An antibody Fv against a type III secretion chaperone: substitutions at the interface

The surface that the binder covers is a shallow, mostly helical face of the target, flanked by a strand and several loops, in which greasy patches lie beside acidic side chains. The target is a type III secretion system chaperone from Pseudomonas chlororaphis, and the sequence shown may be one domain of it. Chaperones of this family typically hold secreted proteins ready for export.

Target sequence: MSITHSVLRQLSSQSGLPGLAFDDSGLCQLRVDDLKLALYDNHALNCLTLLCELPTLPAHAPDPSTHARLALTYQFKALHEDMPIIGLNSPSNTLVAMQHLPLTQLSIERLSQAIGALIDWSNNWESELAALESASDAPRPHSYV

The binder is an antibody Fv, a heavy and a light variable domain, numbered sequentially along each chain as shown.

Starting heavy and light chains: VH: DVQLQESGPSLVKPSQTLSLTCSVTGDSVYFSRWSWIRKFPGNRLEYMGYVLLGDDTYYNPSLKSRISITRDTSKNQYYLDLNSVTTEDTATYYCANLRRAYWGQGTLVTVSA VL: DIVLTQSPATLSVTPGNSVSLSCRASQSIGHNLHWYQQKSHESPRLLIKYVIMLMSGIPSRFSGSGSGTDFTLSINSVETEDFGMYFCQQSKSYPYTFGGGTKLEIK

Structure prediction before any mutation:
Amino acid sequence: MSITHSVLRQLSSQSGLPGLAFDDSGLCQLRVDDLKLALYDNHALNCLTLLCELPTLPAHAPDPSTHARLALTYQFKALHEDMPIIGLNSPSNTLVAMQHLPLTQLSIERLSQAIGALIDWSNNWESELAALESASDAPRPHSYV
Amino acid sequence: DVQLQESGPSLVKPSQTLSLTCSVTGDSVYFSRWSWIRKFPGNRLEYMGYVLLGDDTYYNPSLKSRISITRDTSKNQYYLDLNSVTTEDTATYYCANLRRAYWGQGTLVTVSA
Amino acid sequence: DIVLTQSPATLSVTPGNSVSLSCRASQSIGHNLHWYQQKSHESPRLLIKYVIMLMSGIPSRFSGSGSGTDFTLSINSVETEDFGMYFCQQSKSYPYTFGGGTKLEIK
């Protein structure tokens, strides 16, 4: 039994959610609050990969390029932090945060900490979206000079 | 649909421990910050603390070491214990998931001799 | 702790008029400010998160603005169902804190 399967079984036991298992694609889907998370049994990198769909702005502004620019900007701004990698899932046009957990350091405690950190990161992402929306909608004082 | 409901005694004597239960349906108490918040007479709200997955906790320093927040995933409940209460702990106590914007109905706890 | 100061403490208004409620933070909290409504004998109800994000099911007559230390909740054309207490709450740092509230009452 692999360590990723062992950790997933421990998570199922501790959370009280029966039947957490990887599907045929190596994914186990979770919902944490309003967040769509998945665990990926990543054999290519010898890790457990945590995936989370990021929230978007309200529907009045379906501009994925603006969100992508924000994500790229934010990722570089946080260069010195252990933050998730942000990618675009092109078929669904959604931004996805990704965190790799190496098998050599994998435990239920490490997974739990990573999920908690991702929740915090998602809250900060929502704050950044609000700041972006406020700047575009706020009455400007006089234009440049 | 997620529902939170507080239960416990409505009257507690000074110096005793106030113990409350939050019963949660429609979501797991393992995954998320599950909080306790209280509202004093006069409408002042105080954030008391949370429990998070892996039994991580945060407690408001104003409550010092008097507070304990725990959970039981098999019953899908989480708990507040507040030790050494005084009449100044008289308040309406709410359990809440602030990220989901879910609040219990609140339970008034009176501390008096 | 970050102190949130709400003003006015009480606001009397005739239905149909518009009002603005103020919340000021003791230090910058960016956009980490949320607005709650609490009617008598009810639990708090989140109206707006992150200054401007209207929660699902909340009427569009509610809106928020501000950043940093000064924030405003606006209600255009107040309806009778809007009377009650309004609280701001910051999530910049723990402990989260709440304002002292503004009571919106019928004139």

In the starting model, heavy-chain residues meet a greasy patch around the target's Leu11, Leu17 and Leu30, the helix from Ser112 to Asp120, and the acidic pair Asp33 and Asp34. The light chain lies along the target helix from Glu126 to Ser134. Structures and binding effects alike are computed, not measured; they are plausible, but remain predictions, and whether any of these designs binds is unknown.

1. The first trial makes the substitution His31→Lys in the first light-chain loop. In the parent sequence, His31 packs against the target's Ala130 and Ala131 and hydrogen-bonds to Ser134. The substitution is predicted to diminish binding. Lys31 keeps the hydrogen bond to Ser134 and the contact with Ala131 but loses Ala130, while heavy Asn97 gives up its hydrogen bond to the target's Asp33. A likely reason is that a charged chain gains little beside alanines. His31 stays.

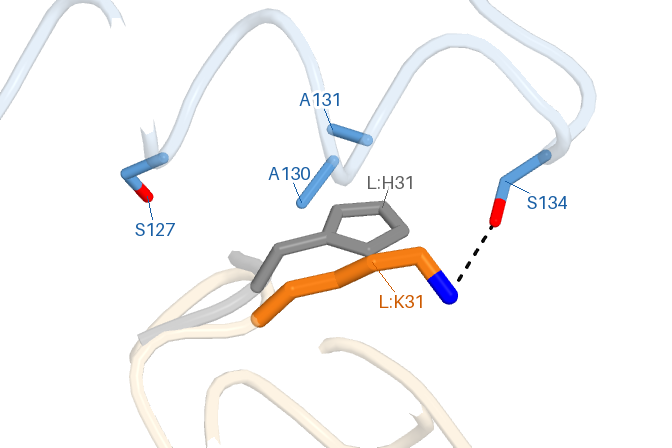
Light His31→Lys, with the old side chain in gray, the new one in orange and the target's Ser127, Ala130, Ala131 and Ser134 in blue. The close-ups each come from a single predicted structure, whose polar contacts are dashed; the description keeps to bonds found in a majority of the models.

2. The second trial turns to the second light-chain loop with Tyr50→Phe, which removes only a hydroxyl group. Tyr50 hydrogen-bonds to the backbone of the target's Asn123 and packs on Glu126 and Ser127. The change is predicted to boost binding, and Phe50 enters the parent sequence. The ring now packs on Asn123, Glu126 and Ser127 without the hydrogen bond, which suggests that the hydroxyl's bond is dispensable here.

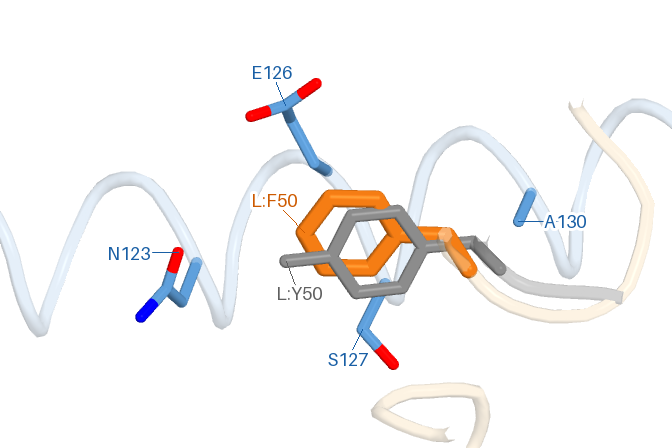
Light Tyr50→Phe beside the target's Asn123, Glu126, Ser127 and Ala130.

3. In the third trial, Asp56→Lys reverses a charge in the second heavy-chain loop. Asp56 sits at the edge of the interface, only grazing the target's Ser112 and Gln113. Binding is predicted to diminish, so Asp56 is retained. Lys56 makes no more than a marginal contact with Gln113, yet the whole binder shifts in the model, and heavy Ser32 loses its contacts with Asp33. The contacts at position 56 do not themselves explain the result; the loss at Ser32 may contribute.

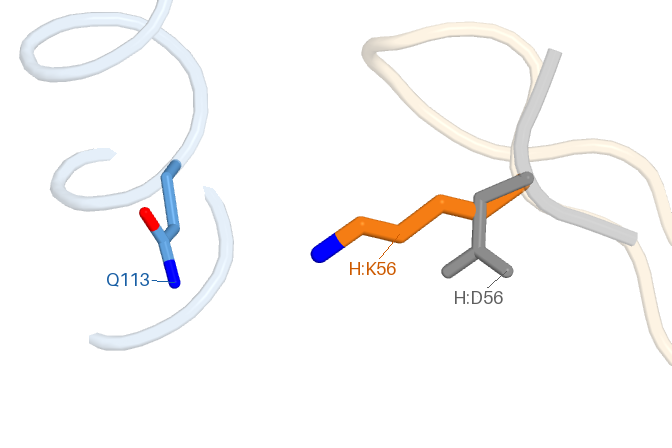
Heavy Asp56→Lys near the target's Gln113, with the old binder laid onto the new pose.

4. The fourth trial places an acid in the first heavy-chain loop, Ser32→Asp. Ser32 hydrogen-bonds to the backbone of the target's Asp33 and packs against that residue. The substitution is predicted to diminish binding strongly, and Ser32 remains. The model no longer settles on a reliable arrangement, so no new contacts can be read from it. Repulsion between like charges, Asp32 facing the target's Asp33 and Asp34, is the probable cause.

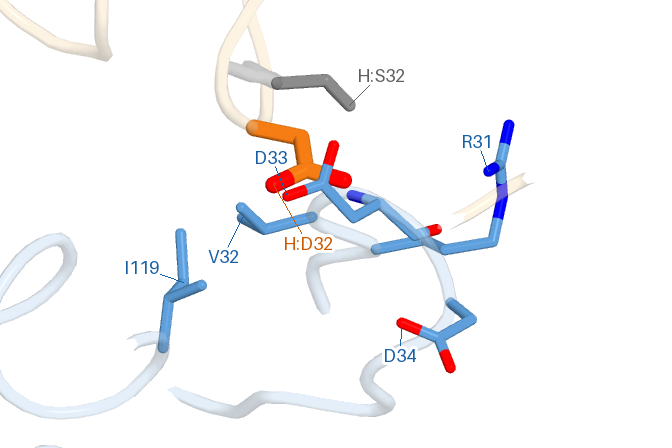
Heavy Ser32→Asp, with the variant laid onto the earlier design's pose, near the target's Arg31, Val32, Asp33, Asp34 and Ile119.

5. The fifth trial, Arg99→Tyr, alters the third heavy-chain loop. Arg99 forms salt bridges with the target's Asp34 and Glu126, hydrogen-bonds to Asn123 and packs on Asp33. A large loss is the outcome: the substitution is predicted to diminish binding severely, and Arg99 is kept. Here too the model gives no dependable placement of the binder. Tyrosine carries no positive charge with which to replace the two salt bridges, which probably accounts for much of the loss.

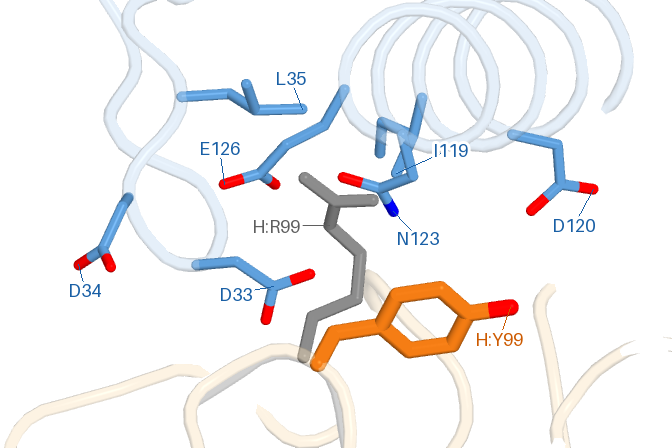
Heavy Arg99→Tyr among the target's Asp33, Asp34, Leu35, Ile119, Asp120, Asn123 and Glu126.

6. The sixth trial enlarges a greasy side chain in the second heavy-chain loop, Leu52→Phe. Leu52 makes only light contact with the target's Ser112, Ile115 and Gly116. With phenylalanine the design is predicted to boost binding, and Phe52 joins Phe50 of the light chain in the parent sequence. The new ring packs firmly on Gly116 and Ile119. Its greater size and greasy character plausibly let it cover a part of the helix that leucine hardly reaches.

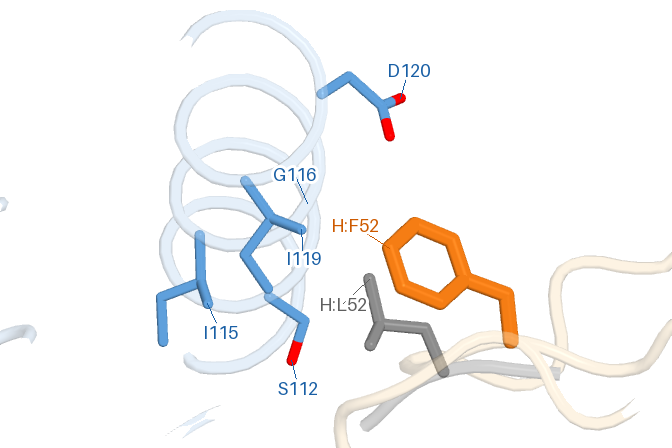
Heavy Leu52→Phe over the target's Ser112, Ile115, Gly116, Ile119 and Asp120.

7. The seventh trial exchanges an aromatic side chain for a branched aliphatic one, Phe31→Ile, in the first heavy-chain loop. Phe31 packs into the greasy patch formed by the target's Leu11, Leu17, Leu30 and Val32, with Ser15 beside them. Binding is predicted to stay about the same, and the parent sequence is unchanged. Ile31 keeps Ser15, Leu17 and Val32, and its backbone hydrogen-bonds to the backbones of Arg31 and Asp33. A greasy side chain, aromatic or not, seems to suffice here.

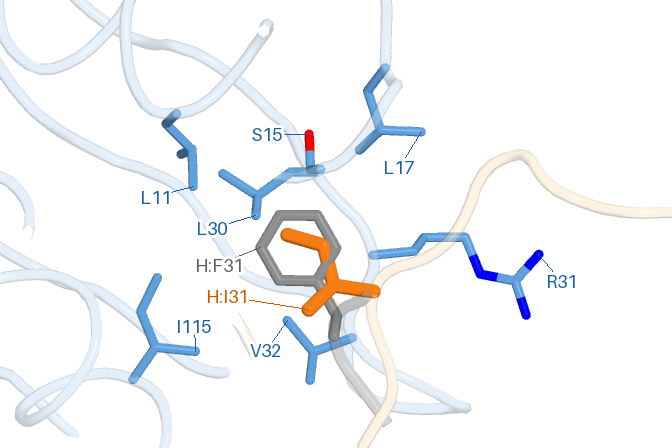
Heavy Phe31→Ile at the target's Leu11, Ser15, Leu17, Leu30, Arg31, Val32 and Ile115.

8. The eighth trial returns to that position with Phe31→His, a smaller and more polar ring set against the same greasy patch. This one is predicted to diminish binding greatly, and Phe31 stays. His31 has only faint contact with the target's Arg31, Val32 and Asp33, and the neighbouring heavy Tyr30 loses its hydrogen bond to Gln14. The likely reason is polarity: histidine is poorly matched to a pocket lined with leucines.

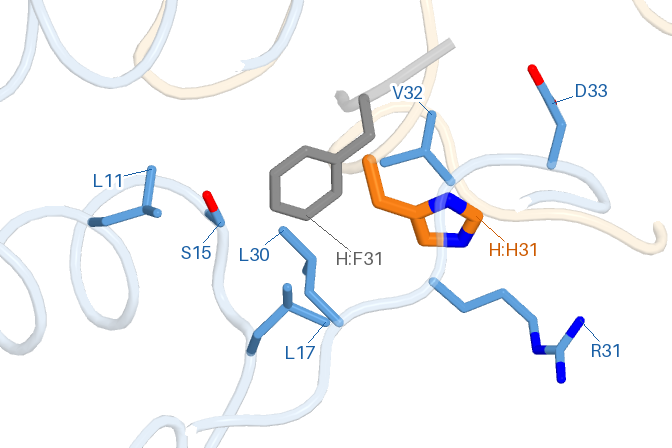
Heavy Phe31→His at the target's Leu11, Ser15, Leu17, Leu30, Arg31, Val32 and Asp33.

9. The ninth trial revisits light-chain position 31, this time with His31→Met. In the current parent sequence His31 packs on the target's Ala131. The computed effect on binding is negligible, and histidine is retained. Met31 spreads over Ala130, Ala131 and Ser134, so the wider contact brings no predicted gain. An uncharged side chain of either kind appears to be tolerated beside these alanines.

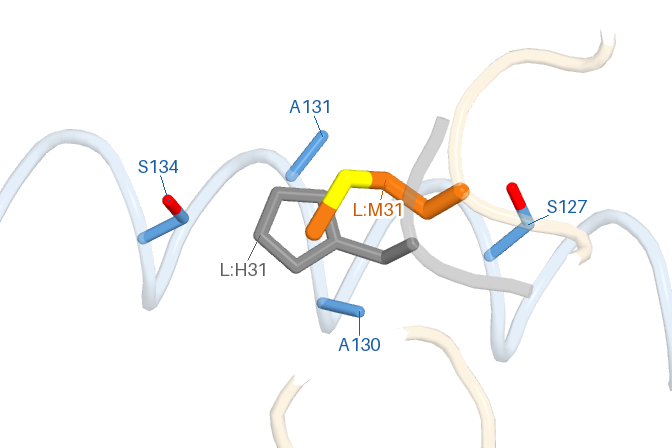
Light His31→Met beside the target's Ser127, Ala130, Ala131 and Ser134.

10. The tenth trial adds a hydroxyl group to the ring at heavy-chain position 52, Phe52→Tyr. Phe52 packs on the target's Gly116 and Ile119. Despite the small chemical change, the substitution is predicted to diminish binding by a wide margin, and Phe52 stays. Tyr52 gains hydrogen bonds to the backbone of Gly116 and to Asp120 but no longer packs on Ile119. The new bonds evidently do not compensate in the prediction; the lost greasy contact may be part of the reason, though it hardly explains so large a drop.

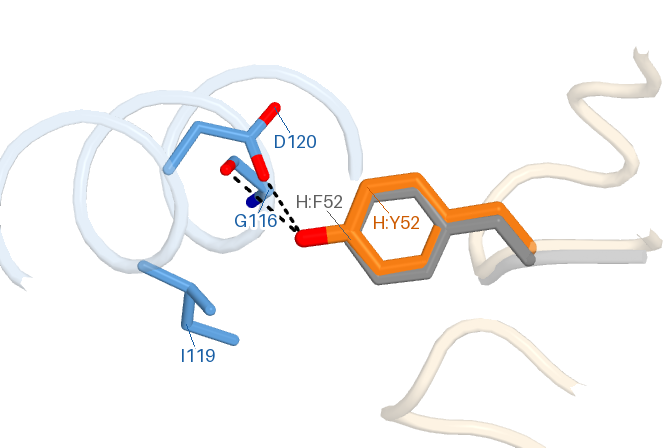
Heavy Phe52→Tyr near the target's Gly116, Ile119 and Asp120.

11. The eleventh trial replaces the aromatic ring at light-chain position 50 with a small polar side chain, Phe50→Asn. Phe50 packs on the target's Glu126 and Ser127. The exchange is predicted to boost binding, and Asn50 replaces Phe50 in the parent sequence, alongside heavy Phe52. Asn50 touches only Ser127, so the contacts do not explain the gain. Perhaps a compact polar group simply suits these polar neighbours better than a greasy ring.

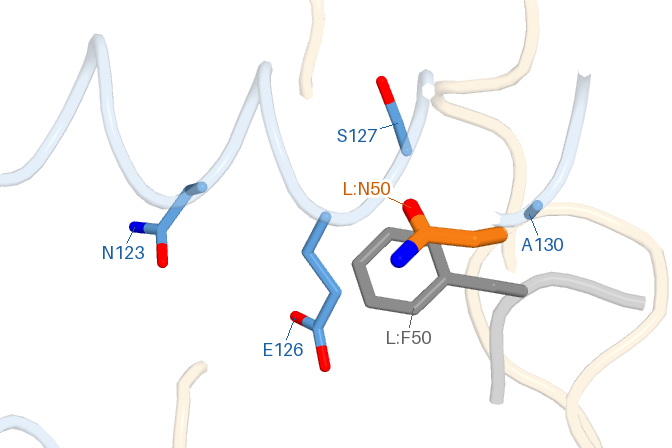
Light Phe50→Asn near the target's Asn123, Glu126, Ser127 and Ala130.

12. The twelfth trial removes a positive charge from the first heavy-chain loop, Arg33→Gln. Arg33 forms a salt bridge with the target's Asp120 and hydrogen-bonds to the backbone of Gly116. Its replacement is predicted to diminish binding, and Arg33 is kept. Gln33 holds no lasting contact with the target, although heavy Arg100 picks up a salt bridge with Asp34. Loss of the charge pairing with Asp120 is the simplest explanation.

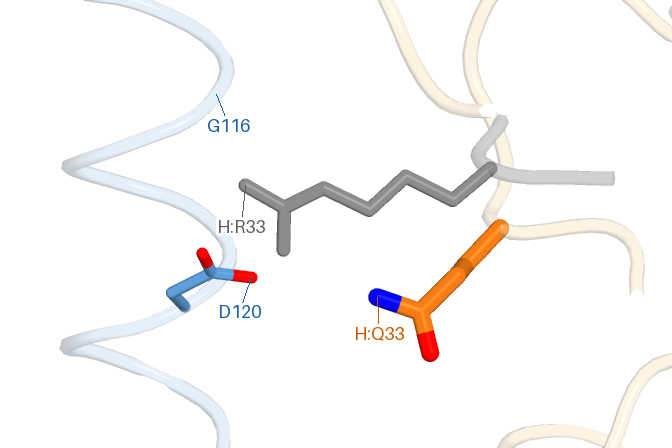
Heavy Arg33→Gln near the target's Gly116 and Asp120.

13. The thirteenth trial makes a conservative change, Ser32→Thr, which keeps the hydroxyl and adds a methyl group. Ser32 hydrogen-bonds to both the backbone and the side chain of the target's Asp33. Even so, the substitution is predicted to diminish binding heavily, and serine remains. Thr32 retains the side-chain hydrogen bond and packs on Asp33 but loses the bond to the backbone. The extra bulk may be what disturbs this close contact.

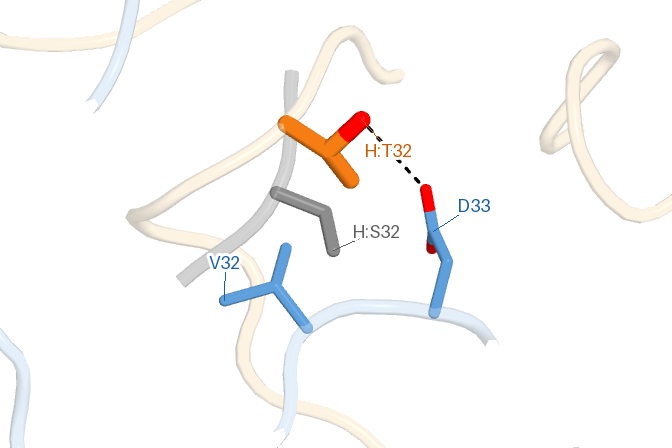
Heavy Ser32→Thr beside the target's Val32 and Asp33.

14. The fourteenth trial, Arg100→Tyr, concerns the third heavy-chain loop, where Arg100 packs on the target's Asp33 and Asp34. The substitution is predicted to diminish binding, and Arg100 stays. Tyr100 hydrogen-bonds to the backbone of both aspartates and still packs on Asp33, while heavy Asn97 loses its hydrogen bond to Asp33. Giving up a positive charge beside two acids probably costs more than the new bonds return.

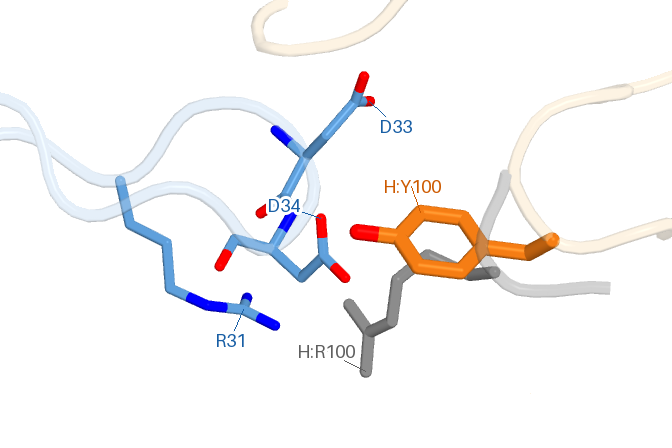
Heavy Arg100→Tyr near the target's Arg31, Asp33 and Asp34.

The best design overall is therefore the parent sequence left by the eleventh trial. It differs from the start by heavy Leu52→Phe and light Tyr50→Asn, the latter reached through phenylalanine, and its predicted binding is far better than that of the starting design.

Best heavy and light chains: VH: DVQLQESGPSLVKPSQTLSLTCSVTGDSVYFSRWSWIRKFPGNRLEYMGYVFLGDDTYYNPSLKSRISITRDTSKNQYYLDLNSVTTEDTATYYCANLRRAYWGQGTLVTVSA VL: DIVLTQSPATLSVTPGNSVSLSCRASQSIGHNLHWYQQKSHESPRLLIKNVIMLMSGIPSRFSGSGSGTDFTLSINSVETEDFGMYFCQQSKSYPYTFGGGTKLEIK

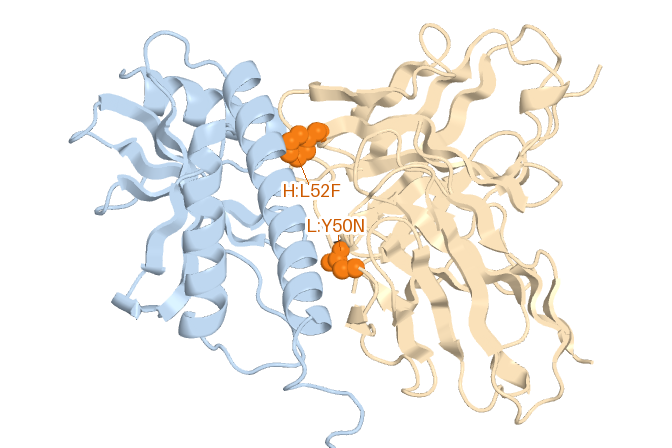
The whole final complex, with the target in pale blue, the binder in pale orange and the side chains that differ from the start as orange spheres.

What this target wants from a binder, as far as the predictions favor anything, is positive charge over its acids and greasy side chains over its greasy patches. Arginine is favored at heavy-chain position 99, facing Asp34 and Glu126, at position 33, facing Asp120, and at position 100, beside Asp33 and Asp34; the uncharged replacements tried there all fare worse. Heavy-chain position 31 needs a greasy side chain, phenylalanine or isoleucine, and not histidine. Position 52 favors phenylalanine over leucine against Gly116 and Ile119, and a tyrosine hydroxyl is best avoided. Position 32 favors the small serine that meets Asp33; an acid, or even one more methyl group, is predicted to be costly. On the light chain, position 50 favors asparagine over either aromatic residue tried, for reasons the contacts leave open, and position 31 accepts histidine or methionine but not lysine. The lysine result at heavy-chain position 56 adds a caution: positive charge is not predicted to help everywhere on this acidic surface, but chiefly where it meets an acid directly.